# Nanobody variants against the flagellar protein FlbD

A phenylalanine, the only aromatic residue in the binding site, stood out from a β-strand of the target, the flagellar protein FlbD from Lachnospiraceae. With two isoleucines and a proline it formed a hydrophobic surface bordered by charged side chains. All structures and outcomes described here were computed, and none was checked by experiment.

Target sequence, possibly one domain of the protein: MIMLTKLNDEKIILNCEQVEAVEFIPEAKVIMMNGKFYIVKESGEEIIEKTIEYNGKIRSYVNK

Starting nanobody: DVQLQESGGGLVQAGGSLRLSCAASGSTSDIQLMGWWRQAPGKEREFVARIDSGGSTRLADSVKGRFTISIDSAENTLALQMNRLKPEDTAVYYCFAVGPRNYWGQGTQVTVSS

Computed backbone of the complex, before any changes:
């Protein structure tokens, strides 16, 4: 799960395992596997970093 | 589907002004963002300006203070007001819209002579 910010400053939490693609137009358009999409303020790098941080926390917990 | 039709391009002297328009037709209810990209000869398309459904705008740094983007809700048209034009603004200008799909117009030529 990652928290992103829509263009109107509303926060959303997305299941990062259900993200199909991210397009840039110029903002990031996050396309979900169910066909929904969100245009967010975060950069592609920020989305990747948040996904890595979330997955790293999960794996750290499981390995303990 | 959405169809986009640009108009208002042409030849103008440096320092002059042009106003581009883009008419959107079809299933426009799911469009969240509209705007303009441009492509100069031998270059890749570059972002110019966009406006979202709440009226919030973003412009490329190269055009800030010179260009203004707006929507005319009475005519359901997107507009780009281009002031203090420079030869470097010469390009094909494309209207674009973002919904479930990304939609592009056919482009309109803007030529700025020195």
């Amino acid at each position: 799960m990652i928290m992103l910010t829509k263009l109107n400053d509303e926060k959303i939490i997305l299941n990062c395992e259900q993200v199909e693609a991210v397009e840039f137009i110029p903002e990031a358009k996050v396309i979900m596997m169910n066909g929904k999409f969100y245009i967010v303020k975060e950069s592609g790098e920020e989305i990747i970093e948040k996904t890595i941080e979330y997955n790293g926390k999960i794996r750290s917990y499981v390995n303990k | 589907d959405v169809q986009l039709q640009e108009s208002g391009g042409g030849l103008v002297q440096a320092g002059g002004s042009l106003r581009l328009s883009c008419a959107a037709s079809g299933s426009t209810s799911d469009i969240q963002l509209m705007g303009w990209w441009r492509q100069a000869p031998g270059k890749e398309r570059e972002f110019v300006a966009r406006i979202d459904s709440g009226g919030s705008t973003r412009l490329a740094d190269s055009v800030k203070g010179r260009f203004t983007i707006s929507i005319d809700s009475a005519e359901n048209t997107l507009a780009l007001q281009m002031n203090r034009l420079k030869p470097e603004d010469t390009a094909v200008y494309y209207c674009f819209a973002v919904g479930p799909r990304n939609y592009w117009g056919q482009g309109t030529q803007v030529t700025v002579s020195s």

Residues are numbered sequentially along each chain, not by an antibody scheme. In the starting model, nanobody Gln32 and Pro100 lay against that phenylalanine, target Phe37. Nanobody Leu33, Trp37, Phe47 and Val98 together covered target Ile25, Pro26 and Ile39. Arg50 and Arg58 of CDR2 formed salt bridges with target Glu27, while CDR3 hydrogen-bonded to target Glu23 and Lys29. Each variant was made from and compared with the template, meaning the best design up to that point.

1. Phe96→Leu replaced a CDR3 ring that only grazed target Ile25. The mutation was predicted to boost binding and entered the template. Leucine settled against Ile25, probably because its branched side chain fitted beside the isoleucine more easily than a rigid, flat ring.

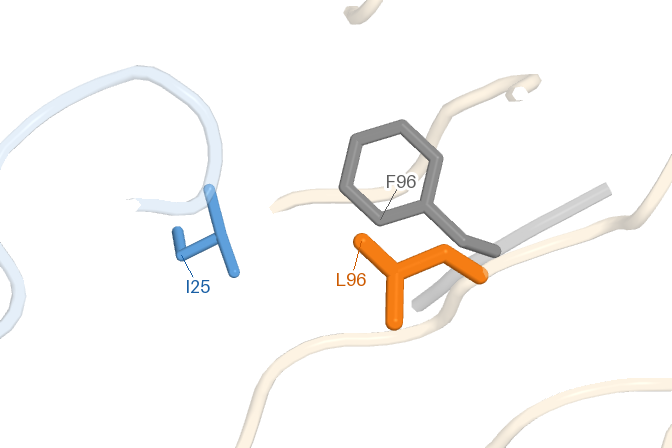
Phe96→Leu beside target Ile25, with the old side chain in gray, the new one in orange and the target in blue. Throughout, dashed lines are the polar contacts of just the one model drawn; the description keeps to bonds found in a majority of the models.

2. Leu33→Met + Asn102→Asp changed a CDR1 residue resting on target Ile39 and a CDR3 residue hydrogen-bonded to target Glu23 and Lys29. The score was essentially unchanged, and the template was kept. Met33 reached target Ile25 as well as Ile39, while Asp102 formed a salt bridge with Lys29 but sat near the negative Glu23. Repulsion there may have cancelled the gains.

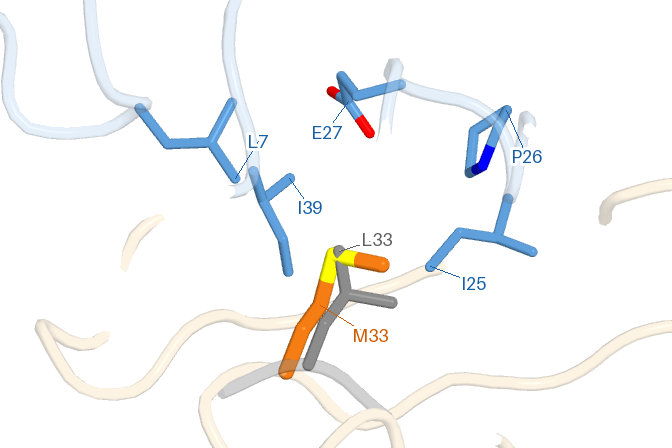
Leu33→Met with target Leu7, Ile25, Pro26, Glu27 and Ile39.

3. Asp52→Tyr altered a CDR2 residue that had only marginal contact with target Leu7. This variant was superior by the score and became the template. The tyrosine lay across target Leu7, Asn8 and Ile39, suggesting that a broad ring suited this largely nonpolar patch better than a short carboxylate.

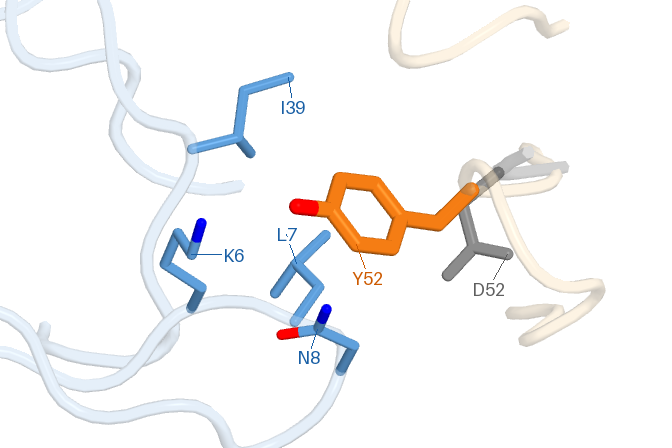
Asp52→Tyr with target Lys6, Leu7, Asn8 and Ile39.

4. Arg58→Tyr exchanged one of the two CDR2 arginines paired with target Glu27. Predicted binding diminished, so the arginine stayed. Tyrosine hardly reached Glu27, and a neutral ring presumably could not make up for the lost salt bridge.

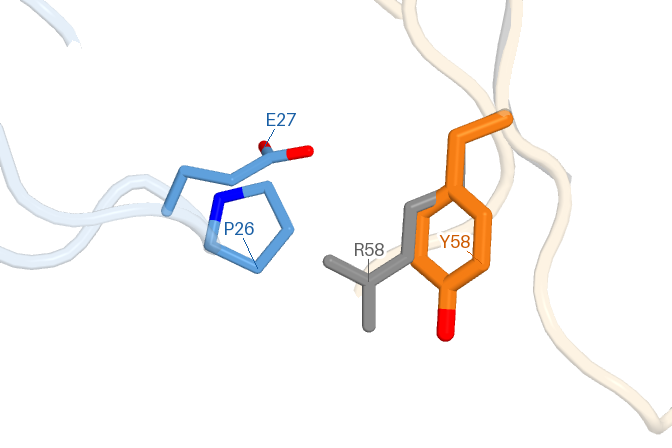
Arg58→Tyr near target Pro26 and Glu27.

5. Gly99→Leu added a side chain to a CDR3 residue whose backbone hydrogen-bonded to target Lys29. By the score the variant was inferior, and it was dropped. The hydrogen bond survived and nanobody Val98 even gained contact with target Phe37, so the contacts did not explain the result. The loop may have accommodated a bulky residue poorly.

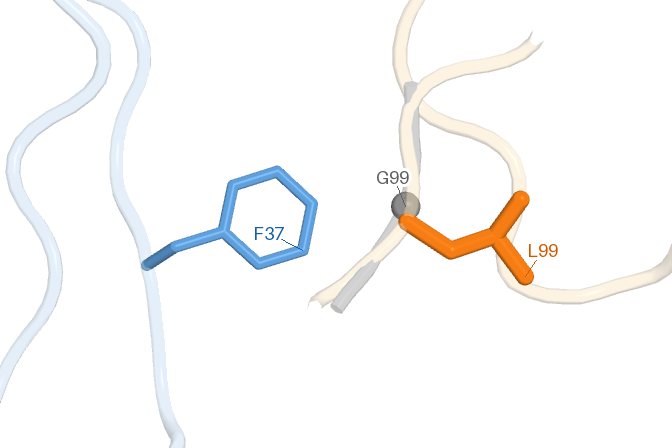
Gly99→Leu with target Phe37.

6. Ser56→Ile + Gly99→Ala changed a CDR2 serine that brushed target Leu7 and the glycine bonded to target Lys29. Together they were predicted to boost binding, and both were carried forward. Ile56 leaned on target Asn8, and Ala99 kept the backbone hydrogen bond. Added packing, a less flexible CDR3 or both could have been responsible, as neither mutation was made alone.

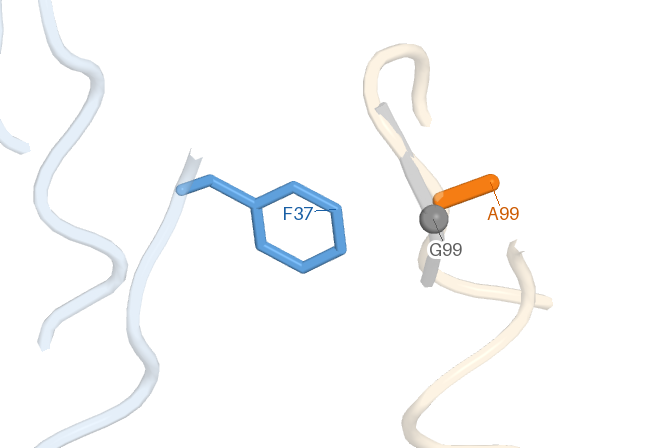
Gly99→Ala with target Phe37.

7. Tyr52→Gly + Ala99→Gly removed the ring covering target Leu7, Asn8 and Ile39, along with the methyl group of the residue bonded to target Lys29. The pair was far inferior by the score and was discarded. Gly99 kept its bond, but Gly52 made no lasting contact. Nanobody Gln32 also lost a hydrogen bond that it made in the template to the backbone of target Phe37, although Arg58 gained contact with target Pro26. The missing ring seemed the likelier cause, but this variant did not isolate it.

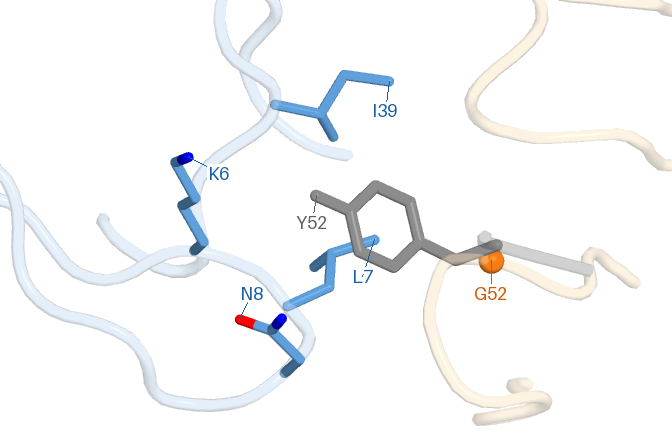
Tyr52→Gly with target Lys6, Leu7, Asn8 and Ile39.

8. Tyr52→Leu put an aliphatic side chain in place of the ring on target Leu7, Asn8 and Ile39. It was predicted to diminish binding sharply, and the template stood. Leucine held only Leu7, and nanobody Gln32 again lost its bond to target Phe37. Hydrophobicity alone was apparently insufficient without the reach and flat face of tyrosine.

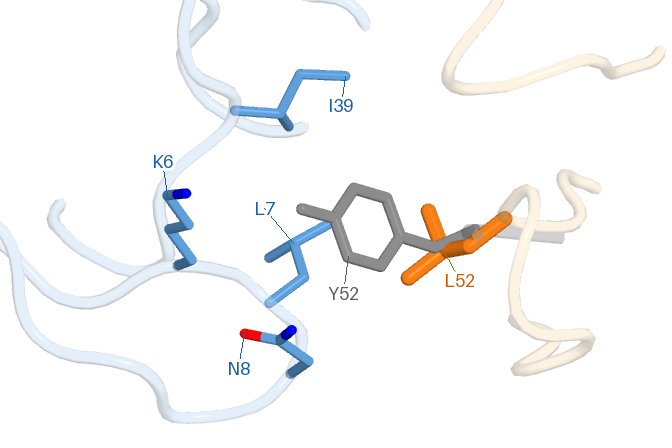
Tyr52→Leu beside target Lys6, Leu7, Asn8 and Ile39.

9. Arg58→Tyr, now in a template carrying Ile56 and Ala99, again replaced a salt-bridge partner of target Glu27. The variant scored as inferior and was not kept. As before, the tyrosine only skimmed Glu27, which supported the view that positive charge mattered here.

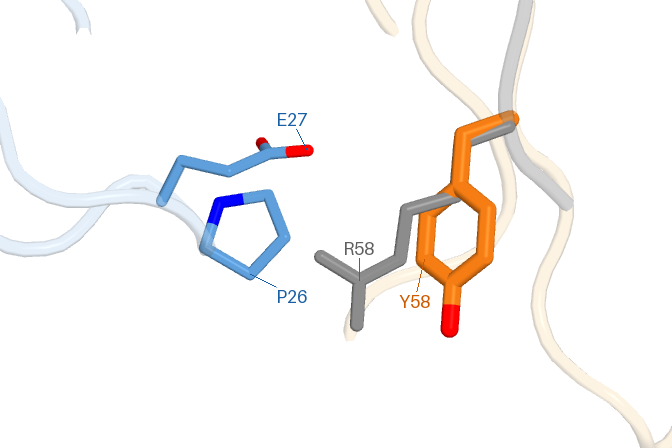
Arg58→Tyr with target Pro26 and Glu27.

10. Tyr52→Asn placed a small amide where the ring had spanned target Leu7, Asn8 and Ile39. The prediction was for diminished binding, so tyrosine remained. Asparagine made only glancing contact with Leu7 and was probably too short to cover the patch. A new contact between nanobody Arg58 and target Pro26 did not appear to compensate.

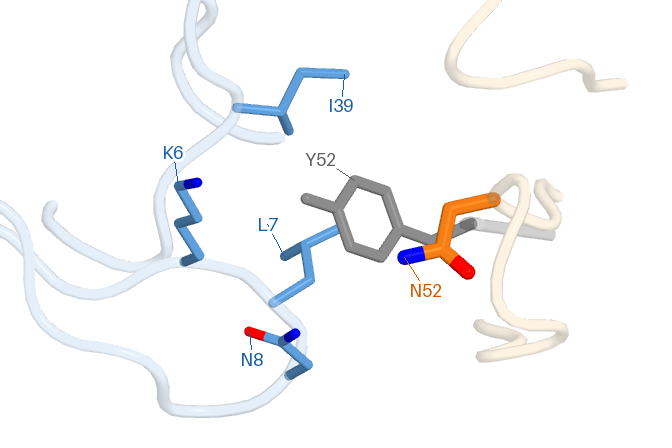
Tyr52→Asn with target Lys6, Leu7, Asn8 and Ile39.

11. Leu33→Tyr + Arg58→Val changed the leucine on target Ile39 and an arginine paired with target Glu27. Far inferior by the score, the variant was set aside. The nanobody could not be placed reliably on the target, so no new contacts could be read. Crowding at position 33 and loss of charge at 58 were both plausible causes.

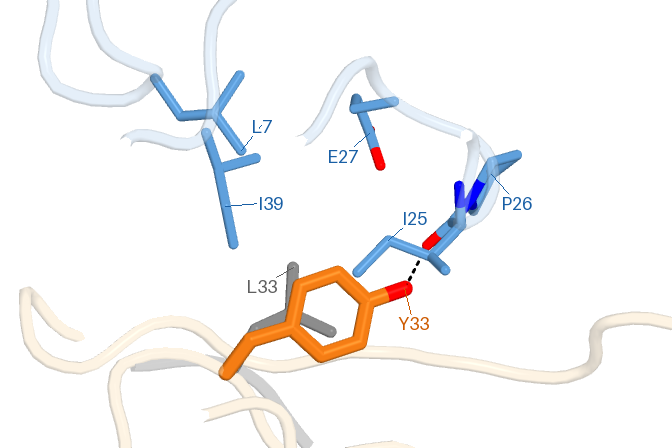
Leu33→Tyr with target Leu7, Ile25, Pro26, Glu27 and Ile39.

12. Leu33→Met + Pro100→Leu altered the leucine on target Ile39 and a CDR3 proline that lay on target Phe37 and bonded through its backbone to target Lys29. This combination was predicted to boost binding and became the template. Met33 again bridged target Ile25 and Ile39, while Leu100 kept the proline's contacts and added target Gly35. Both extended the nonpolar packing, which probably helped, though their shares could not be separated.

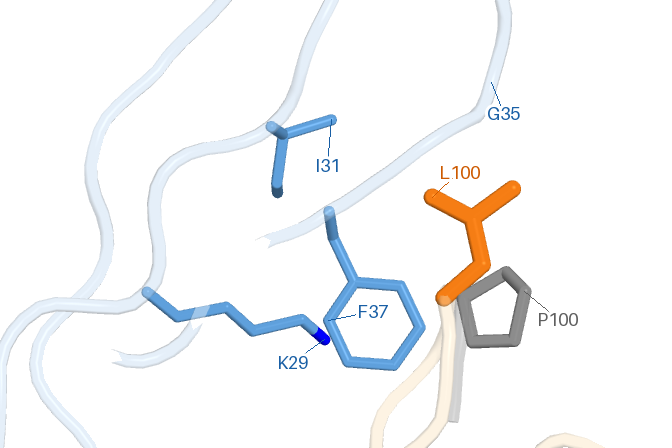
Pro100→Leu with target Lys29, Ile31, Gly35 and Phe37.

13. Met33→Arg + Leu96→Ala replaced the methionine across target Ile25 and Ile39 and a leucine that by now only grazed Ile25. Predicted binding diminished greatly, and neither mutation was retained. No dependable model of the complex emerged. A charge against two isoleucines would be expected to be costly, and the alanine may also have left a gap.

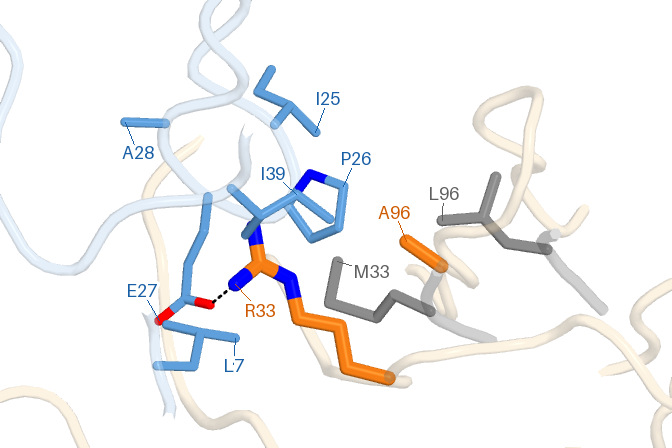
Met33→Arg + Leu96→Ala with target Leu7, Ile25, Pro26, Glu27, Ala28 and Ile39.

14. Gln32→Phe changed the CDR1 residue that both rested on target Phe37 and hydrogen-bonded to its backbone. The result was far inferior by the score, leaving the template as it was. The binding geometry became too uncertain to assign contacts. Phenylalanine has no side-chain group for that hydrogen bond, and its ring may not have fitted beside the target's.

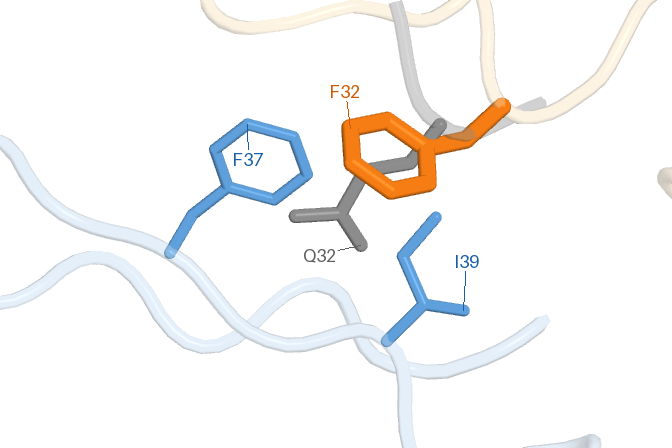
Gln32→Phe near target Phe37 and Ile39.

15. Tyr52→Val substituted a β-branched residue for the ring over target Leu7, Asn8 and Ile39. It was predicted to diminish binding and was not adopted. Valine scarcely met Leu7, again suggesting inadequate reach. Its own contacts did not explain why the penalty was milder than for leucine, which had been tried on an earlier template.

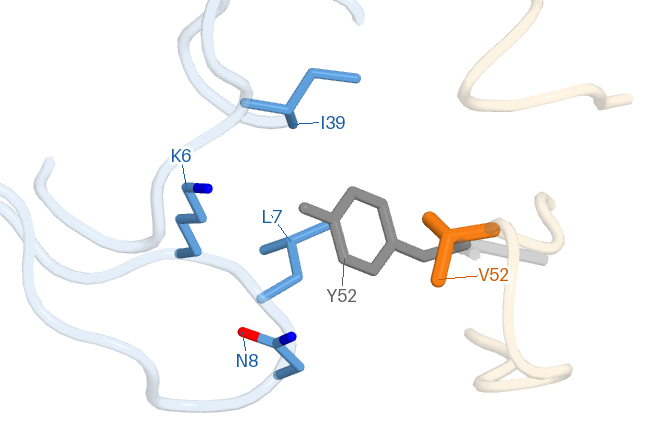
Tyr52→Val with target Lys6, Leu7, Asn8 and Ile39.

16. Ile56→Gln made the CDR2 residue lying against target Asn8 polar. The variant scored about level with the template, which kept its isoleucine. Glutamine rested on Asn8 too, so this contact seemed not to require a hydrophobic side chain.

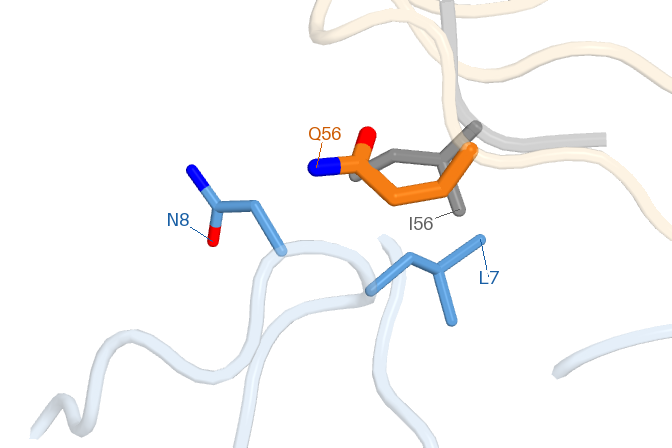
Ile56→Gln beside target Leu7 and Asn8.

17. Leu96→Phe restored the starting residue where leucine was in light contact with target Ile25. The reversion was inferior by the score, and leucine stayed. Phenylalanine also touched Ile25 only lightly, so the contacts did not account for the difference. The outcome nevertheless agreed with the first variant, perhaps reflecting an easier fit for leucine.

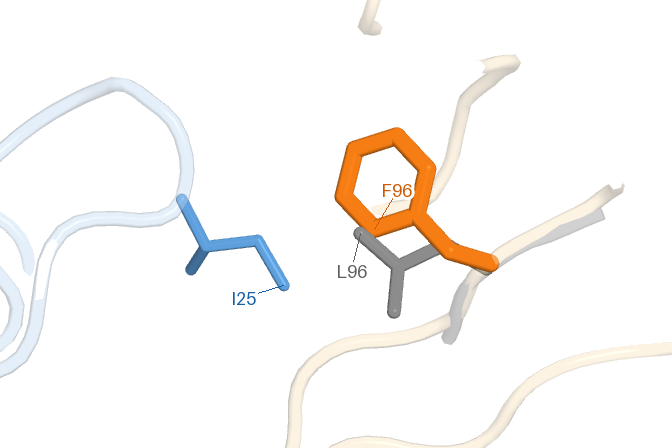
Leu96→Phe with target Ile25.

18. Gln32→Phe + Val98→Ile changed the glutamine bonded to target Phe37 and a CDR3 valine nestled among target Ile25, Lys29 and Ile39. Binding was predicted to diminish steeply, and the pair was rejected. The model gave no trustworthy arrangement of the two proteins. Gln32→Phe alone had done the same, so little could be inferred about isoleucine at 98.

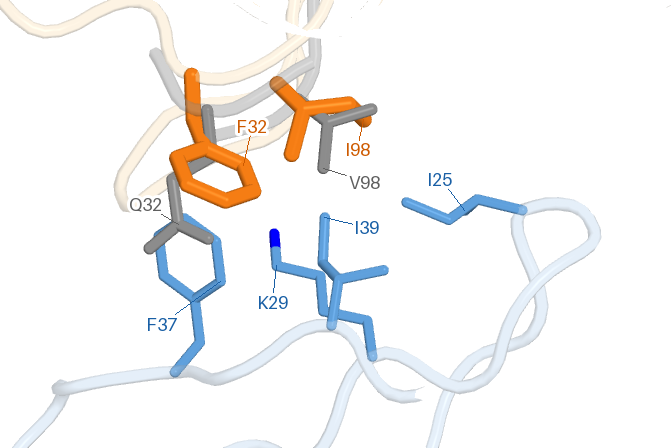
Gln32→Phe + Val98→Ile with target Ile25, Lys29, Phe37 and Ile39.

19. Tyr52→Arg + Leu96→Asp introduced charges in place of the ring on target Leu7, Asn8 and Ile39 and the leucine next to target Ile25. By the score this variant was far inferior, and the template was unchanged. No reliable binding mode was found. Losing the ring and burying a carboxylate near Ile25 could each have contributed.

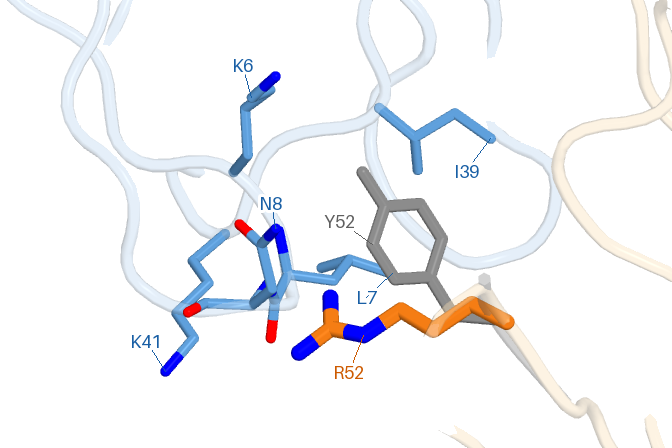
Tyr52→Arg, laid onto the template's pose, with target Lys6, Leu7, Asn8, Ile39 and Lys41.

The best design overall was variant 12, which carried Leu33→Met + Asp52→Tyr + Ser56→Ile + Phe96→Leu + Gly99→Ala + Pro100→Leu. It was far superior to the starting nanobody by the score, and its interface was predicted with confidence.

Final nanobody: DVQLQESGGGLVQAGGSLRLSCAASGSTSDIQMMGWWRQAPGKEREFVARIYSGGITRLADSVKGRFTISIDSAENTLALQMNRLKPEDTAVYYCLAVALRNYWGQGTQVTVSS

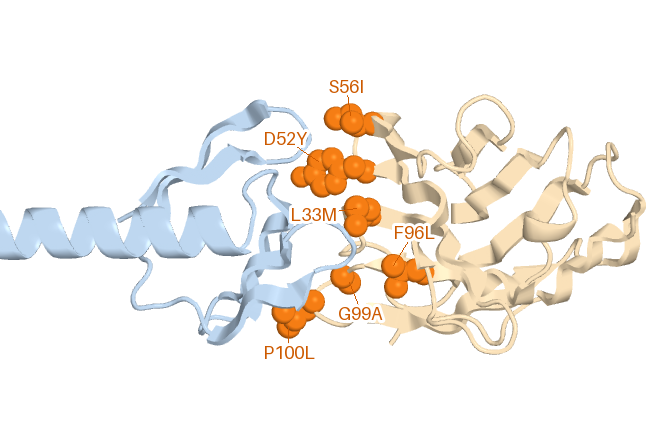
The whole final complex, with the target in pale blue, the nanobody in pale orange and the side chains that differ from the start as orange spheres.

The predictions favored a binder that covered the hydrophobic surface of FlbD while keeping the polar contacts around it. The clearest preference was for tyrosine at nanobody position 52, broad enough to span target Leu7, Asn8 and Ile39. Leucine was preferred to phenylalanine at 96. Met33 and Leu100 were favored as a pair, the first bridging target Ile25 and Ile39 and the second covering target Gly35 and Phe37. Ile56 and a small alanine at 99 were likewise favored together, though glutamine served about equally at 56.

Among the polar contacts, the predictions favored keeping nanobody Gln32 on the backbone of target Phe37 and Arg58 against target Glu27. Nanobody Trp37, Phe47 and Val98 supplied further packing, Arg50 shared Glu27, and a neutral Asn102 bonded to both target Glu23 and Lys29, but none of these was varied alone. The changes to avoid were a shorter side chain at 52, phenylalanine at 32, tyrosine at 58 and leucine at 99. Charges at 33 or 96 and tyrosine at 33 also looked unfavorable, although that evidence came only from paired mutations.